# Mutating a nanobody against a Collinsella PH domain protein

The target was a PH domain-containing protein from Collinsella. Its site comprised the N-terminal segment, the C-terminal helix and neighbouring loops.

Target sequence: MDLTRIDNNTLLFQDKGSGRFKDVKVYPNRIEVLKKGTFGGKHTEIVYLKDITGINRIKGCDVFLRNRLLTACVFSLSSRAKAQEFVNALNMVM

Starting nanobody: EVQLVESGGGLVQPGRSLTLSCAASGFTISNSLMGWYRQAPGKQRELVAAINKNYTLYADSVKGRFTISRDNAKNSIYLQMNSLRPEDTALYYCARIVIDPDGDVYHVWGQGTQVTVSS

Here is the predicted structure of the unmutated complex.
């Protein structure tokens, strides 16, 4: 057919997360996170990378990103090593 | 016309090494996001390694064994595969990964080169 097509599902990074974060995945255009809700249910949140203006810092297992509203988004990874890998995946595509 | 041509695949024994090459034409790789993918029979195509101007990235299954590199003068990327295992057996694809301003992700694929790791 053709050699070019849309494929938004290349997985660049995955980690089980910590705390409320039960799965953290990075794709080239977005972060998908599975979070545990108040009543025990889980839900997926999507953060599109076009809405992220920068990486503020890593603190322990937590990564702080800045969105277009100049507020921080926090992601809790399972280890400092995984937090660094998460940042590396973001730097690949941002 | 944009084109990617892989080479270097073959049949090798476990523990041995191979180097894959990908020559690009129709665009300049120096500022492009490029990757190596692989697809084993019955499995989905998966990213193995990626490289852009400043960074490299590896799938967990190949960290420490595979190295992606770029030669801007030859407009080519490479995959050095060391300590090969039977589970590395797959069709390996070179790709350009394009993220447009709307956030859609496109790939330009090569035709693939087969790597078979077997006793």
């Amino acid at each position: 057919m053709d050699l070019t097509r849309i494929d938004n599902n290349t997985l660049l990074f995955q980690d089980k997360g910590s705390g409320r974060f039960k799965d953290v995945k990075v794709y080239p255009n977005r972060i998908e996170v599975l979070k545990k809700g108040t009543f025990g249910g889980k839900h997926t949140e999507i953060v599109y990378l076009k809405d992220i203006t920068g990486i503020n810092r890593i603190k322990g297992c937590d990564v702080f990103l800045r969105n277009r509203l100049l507020t921080a988004c926090v992601f809790s990874l399972s280890s400092r090593a995984k937090a660094q890998e998460f940042v590396n995946a973001l730097n690949m595509v941002m | 016309e944009v084109q990617l041509v892989e080479s270097g695949g073959g049949l090798v024994q476990p523990g041995r090494s191979l180097t894959l090459s990908c020559a690009a034409s129709g665009f300049t790789i120096s500022n492009s996001l490029m990757g190596w993918y692989r697809q084993a029979p019955g499995k989905q195509r998966e990213l193995v390694a990626a490289i852009n101007k400043n960074y490299t990235l590896y799938a967990d299954s190949v960290k420490g064994r595979f190295t992606i590199s770029r030669d801007n003068a030859k407009n080519s990327i490479y995959l050095q595969m060391n300590s090969l295992r039977p589970e590395d057996t797959a069709l390996y694809y070179c790709a350009r990964i394009v993220i447009d301003p709307d956030g859609d992700v496109y790939h330009v694929w090569g035709q693939g080169t087969q790597v078979t790791v077997s006793s």

Every structure and binding outcome here was computed, not measured. Numbering is sequential along each chain, without an antibody scheme. All mutations were in the nanobody, and each mutant was compared with the reference, the best design up to that point.

## Asn52Glu, Thr56Ile, Asp104Gln, Val105His

Glutamate in place of Asn52, with isoleucine at 56, glutamine at 104 and histidine at 105, greatly reduced predicted binding. In CDR2, Asn52 had hydrogen-bonded to the backbone of target Asn91 and Met92; in CDR3, Val105 had paired backbones with target Asp7. No reliable pose emerged to show which mutation mattered.

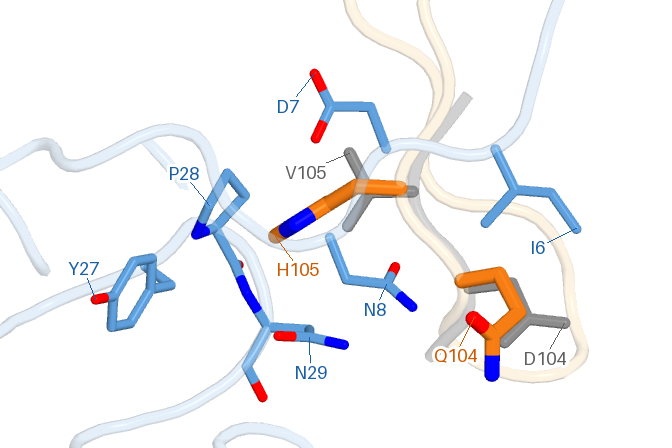
His105 and Gln104 overlaid on the reference pose near target Ile6, Asp7 and Asn8, with old side chains gray, new ones orange and target residues blue. Dashes in these pictures mark polar contacts in a single prediction; the text goes by what most predictions agree on, which may be fewer bonds.

## Asn52Asp, Thr56Met, Gly103Glu, Val108Gly

Aspartate in place of Asn52, with methionine at 56, glutamate at 103 and glycine at 108, was predicted to be very harmful. The Gly103 backbone had bonded to target Asn29. New charges at the interface may have been costly to desolvate, but the complex could not be modelled confidently.

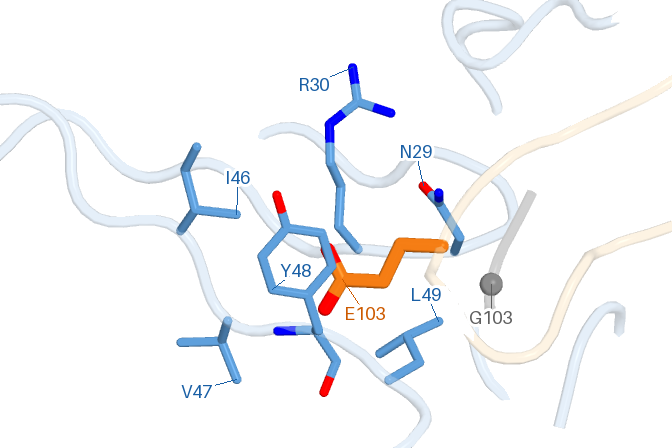
Glu103 overlaid on the reference pose near target Asn29, Arg30 and Leu49.

## Thr56Ile

Isoleucine in place of Thr56 alone sharply reduced predicted binding. This CDR2 residue had bonded to target Asn88 through its backbone, which isoleucine also offers, so the contacts did not explain why the pose became uncertain.

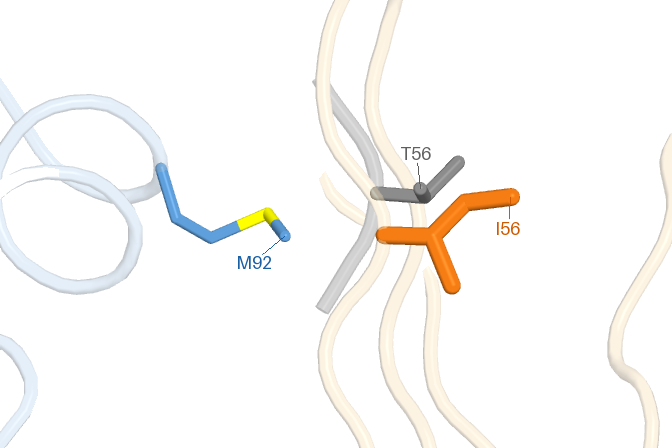
Isoleucine in place of Thr56 beside target Met92.

## Leu33Pro, Thr56Ile, Val105Gly

With proline in place of Leu33, isoleucine at 56 and glycine at 105, predicted binding fell steeply. Leu33 in CDR1 had rested on target Met92, and Val105 against target Pro28. Proline can distort a strand and glycine removes packing, but Ile56 alone had already left no credible pose.

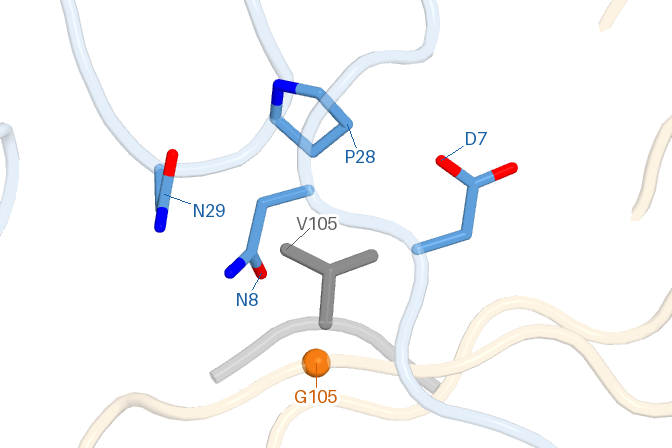
Gly105 overlaid on the reference pose near target Asp7 and Pro28.

## Leu33Ile, Leu57Ile, Gly103Tyr

Isoleucine in place of both Leu33 and Leu57, with tyrosine in place of Gly103, improved predicted binding, and this mutant became the reference. Both isoleucines stayed on target Met92, and Ile57 reached target Leu12 and Asn88. Tyr103 traded glycine's backbone bond for packing against target Asn29, Leu49, Lys50 and Met94. That added surface plausibly helped, though no mutation was isolated.

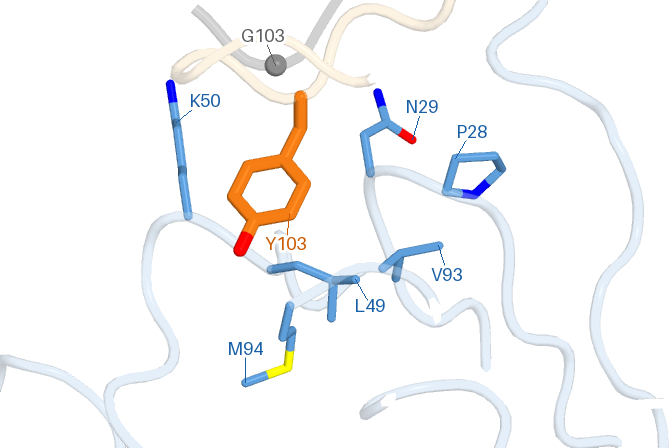
Tyrosine in place of Gly103 among target Asn29, Leu49, Lys50 and Met94.

## Ile57Tyr, Tyr103Ser, Val105Asp

Tyrosine in place of Ile57, with serine at 103 and aspartate at 105, was predicted to be strongly harmful. No dependable pose remained. Crowding near target Met92, loss of the ring at 103 and a charge beside target Pro28 were all possible causes.

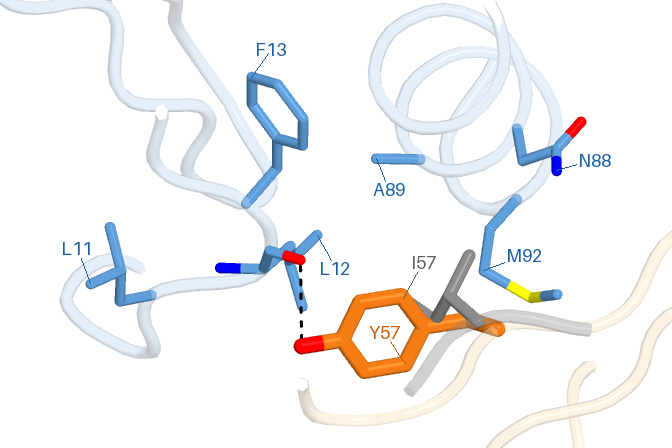
Tyrosine in place of Ile57 near target Leu12, Asn88 and Met92.

## Tyr103Val

Predicted binding was greatly reduced by valine in place of Tyr103. Valine touched target Ile6 and none of tyrosine's partners, suggesting that a small hydrophobic side chain could not span the patch around target Leu49.

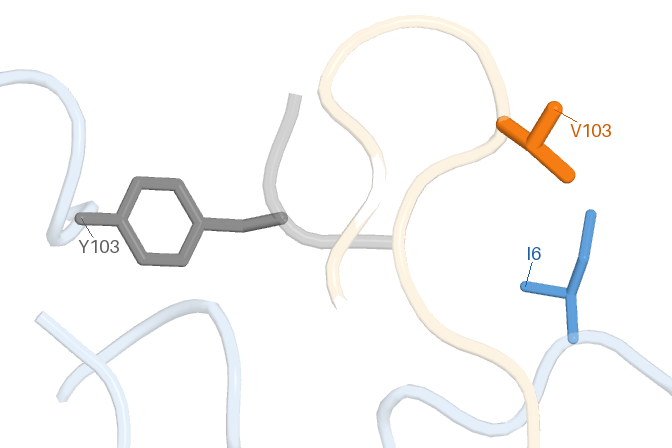
Valine in place of Tyr103 beside target Ile6, with the old binder overlaid on the new pose.

## Asn52Gly, Ile57Leu, Tyr103Gly, Val105Gly

Glycine in place of Asn52, Tyr103 and Val105, with leucine at 57, severely reduced predicted binding. The nanobody could no longer be placed reliably, probably because CDR2 and CDR3 had lost contacting side chains and gained flexibility.

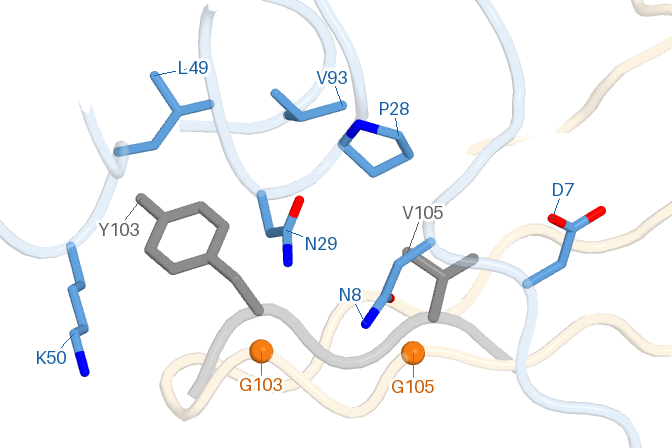
Gly103 and Gly105 overlaid on the reference pose near target Pro28, Asn29 and Leu49.

## Ile99Thr, Tyr103Glu, Val108Tyr

Threonine in place of Ile99, with glutamate at 103 and tyrosine at 108, was predicted to do great harm. Ile99 had leaned on target Val93, and Val108 on target Met1 and Leu3. Polar groups at 99 and 103 may have suited their largely nonpolar partners poorly, although the pose was too uncertain to tell.

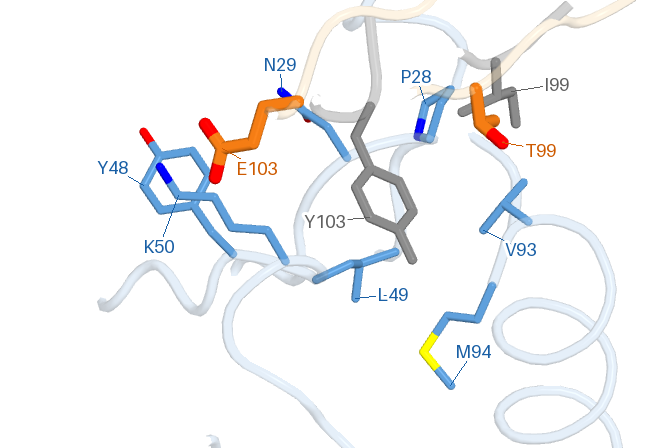
Glu103 and Thr99 near target Leu49, Lys50 and Val93.

## Tyr103Trp

Tryptophan in place of Tyr103 improved predicted binding and was carried forward. The indole kept tyrosine's partners and added target Val93, consistent with a patch that rewards a broad aromatic face. Framework Tyr37 also gained a hydrogen bond to target Thr10.

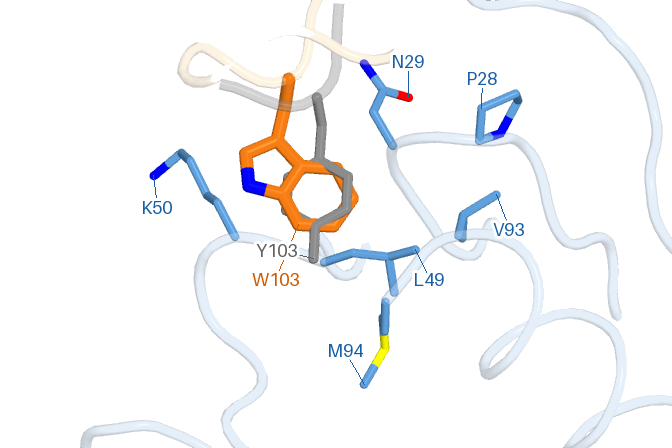
Tryptophan in place of Tyr103 among target Leu49, Lys50, Val93 and Met94.

## Thr56Ile, Trp103Tyr, Asp104Asn, Val105Ala

Tyrosine in place of Trp103, with isoleucine at 56, asparagine at 104 and alanine at 105, was predicted to be helpful, giving a new reference. Asn104 added a hydrogen bond to target Asn8, while the smaller Ala105 kept the backbone bonds to target Asp7 and Asn8. These mutations may have outweighed the ring's lost contact with target Val93. Ile56, harmful in the starting design, only grazed the helix here, so its effect apparently depended on context.

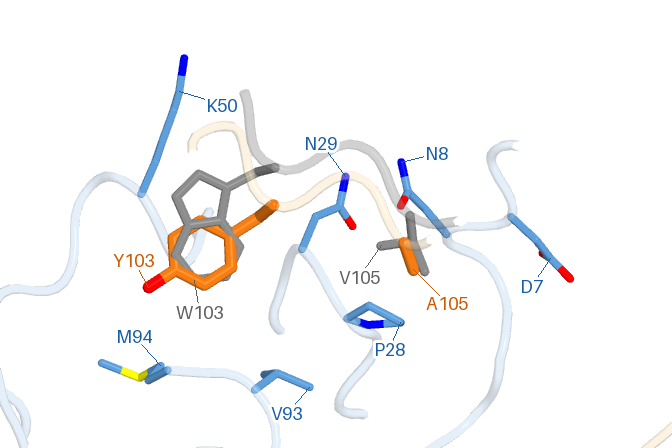
Tyr103 and Ala105 near target Asp7, Asn8, Pro28 and Val93.

## Ile33Leu, Ile57Leu, Ala105Val

Leucine in place of Ile33 and Ile57, with valine at 105, greatly reduced predicted binding. Leu57 lost target Leu12, and nanobody Asn52 lost its bonds to the helix backbone. Valine's extra packing did not compensate, suggesting that the seating of CDR2 mattered more.

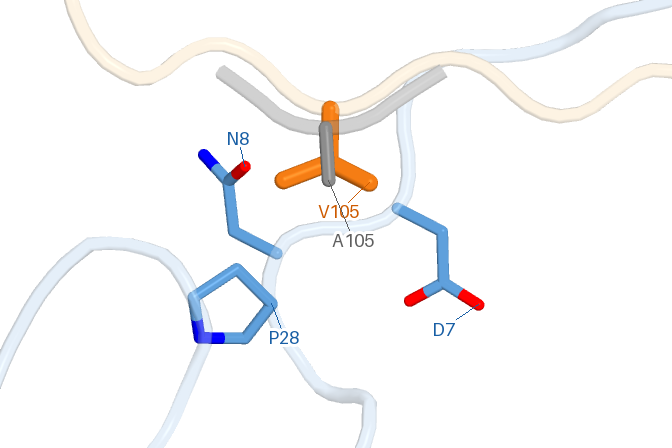
Valine in place of Ala105 beside target Asp7, Asn8 and Pro28.

## Ile29Val, Lys53Arg, Asn54Gly, Ile57Leu

Leucine in place of Ile57, with valine at 29, arginine at 53 and glycine at 54, was predicted to be very harmful. Arg53 reached the backbone of target Asn91, but nanobody Asn52 and Tyr55 lost their bonds to that residue. Leu57 again missed target Leu12.

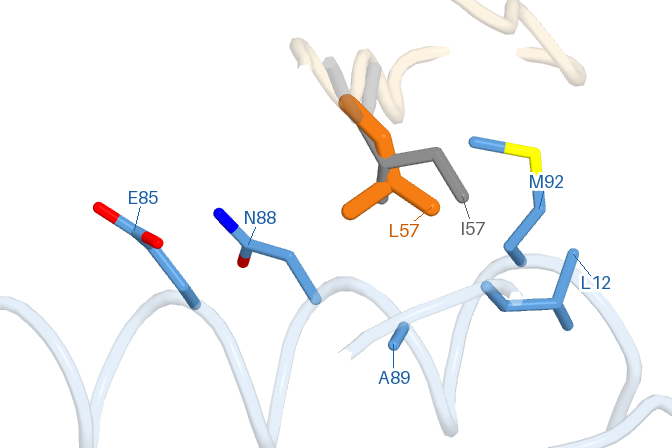
Leucine in place of Ile57 near target Leu12, Ala89 and Met92.

## Asn31Asp

Aspartate in place of Asn31 left predicted binding essentially unchanged, and the reference stood. Neither residue at this CDR1 position made lasting contact with the target.

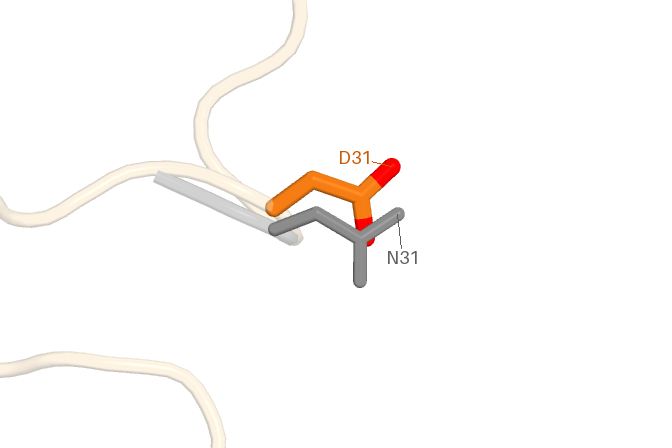
Aspartate in place of Asn31, with no target residue close enough to draw.

## Lys53Arg

Arginine in place of Lys53 was predicted to be harmless but no gain, and was not kept. It preserved the charge and, like lysine, did not engage the target consistently.

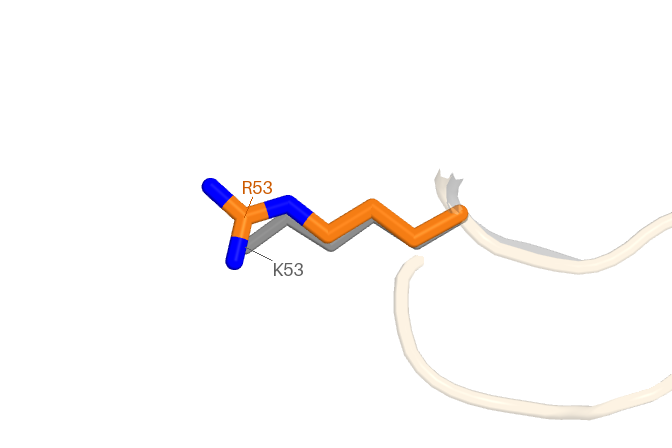
Arginine in place of Lys53, with no target residue nearby.

## Asn31Asp, Asn54Gly, Ile57Leu, Val98Ile

Leucine in place of Ile57, with aspartate at 31, glycine at 54 and isoleucine at 98, reduced predicted binding. Leu57 kept all of isoleucine's partners, and the other mutations lay off the interface. Yet nanobody Asn52 and Tyr55 again lost their bonds to target Asn91, so Gly54 or Leu57 may have shifted CDR2.

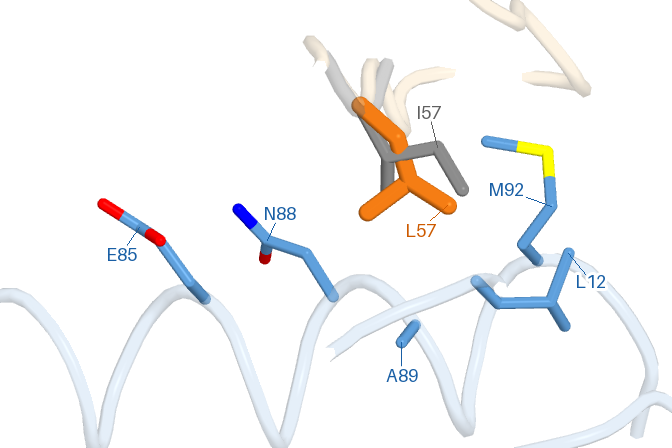
Leucine in place of Ile57 among target Leu12, Asn88 and Met92.

## Val108Asn

With asparagine in place of Val108, predicted binding was about the same, and the reference was retained. A glancing contact with target Leu3 gave way to packing against target Met1, suggesting a tolerant edge of the interface.

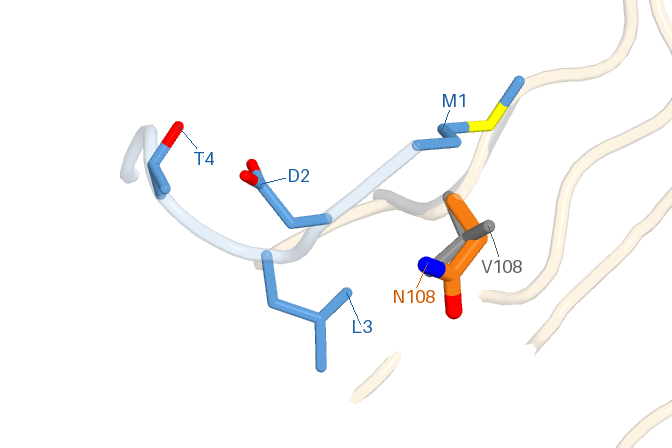
Asparagine in place of Val108 near target Met1 and Leu3.

## Ile33Leu, Ile56Thr, Asn104Pro, His107Ser

Proline in place of Asn104, with leucine at 33, threonine at 56 and serine at 107, sharply reduced predicted binding. Pro104 let go of target Ile6 and Asn8, and Ser107 merely brushed target Asp7, where histidine had packed. Tyr103 also lost target Asn29 and Leu49, as though CDR3 had been displaced.

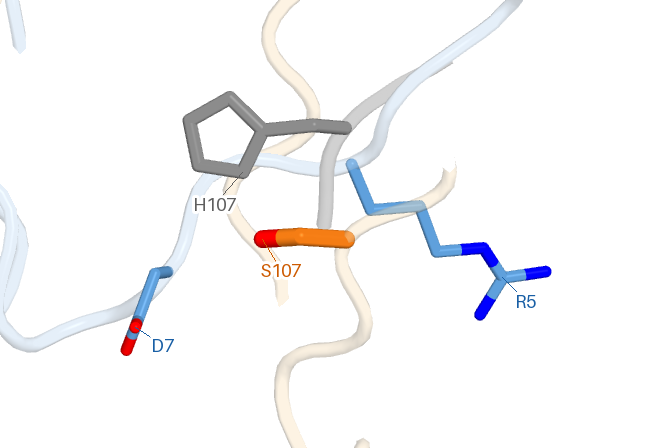
Serine in place of His107 near target Arg5 and Asp7, with the old binder overlaid on the new pose.

## Tyr55Phe, Asn104Pro, Ala105Ile

Phenylalanine in place of Tyr55, with proline at 104 and isoleucine at 105, was predicted to be highly harmful. No trustworthy pose resulted. Phenylalanine lacks the hydroxyl that had bonded to target Asn91, and the CDR3 mutations may have strained the pairing with target Asp7.

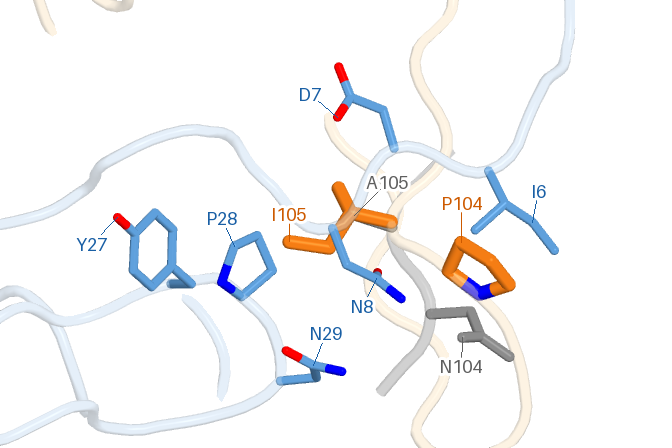
Ile105 and Pro104 overlaid on the reference pose near target Ile6, Asp7 and Pro28.

## The resulting design

The best design carried Ile33, Ile56, Ile57, Tyr103, Asn104 and Ala105. Its predicted binding was greatly improved over the start, and its interface was confidently modelled.

Final nanobody: EVQLVESGGGLVQPGRSLTLSCAASGFTISNSIMGWYRQAPGKQRELVAAINKNYIIYADSVKGRFTISRDNAKNSIYLQMNSLRPEDTALYYCARIVIDPDYNAYHVWGQGTQVTVSS

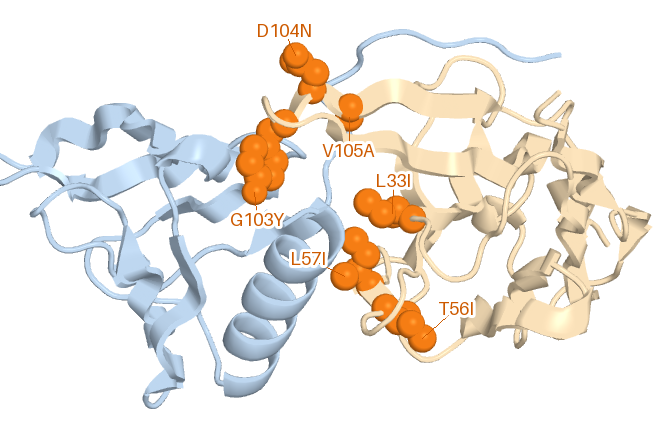
The final complex, target pale blue and nanobody pale orange, with side chains that differ from the start as orange spheres.

## What the target wants

At the target's C-terminal helix, the predictions favored isoleucines at binder positions 33 and 57 against target Met92, with binder Asn52 and Tyr55 hydrogen-bonding to target Asn91. Framework Asp60 and Lys63, never varied, formed salt bridges with target Lys82 and Glu85.

In CDR3, they favored a large aromatic at 103 against target Leu49, Lys50 and Met94. Tryptophan beat tyrosine in direct comparison but was untested in the final background. Asparagine at 104 and alanine at 105, introduced together, suited the target's N-terminal segment.

The predictions argued against valine at 103. Less directly, since these came in combinations, they disfavored acidic residues or glycine at 52, 103 and 105, proline at 104, and a return to leucine at 57.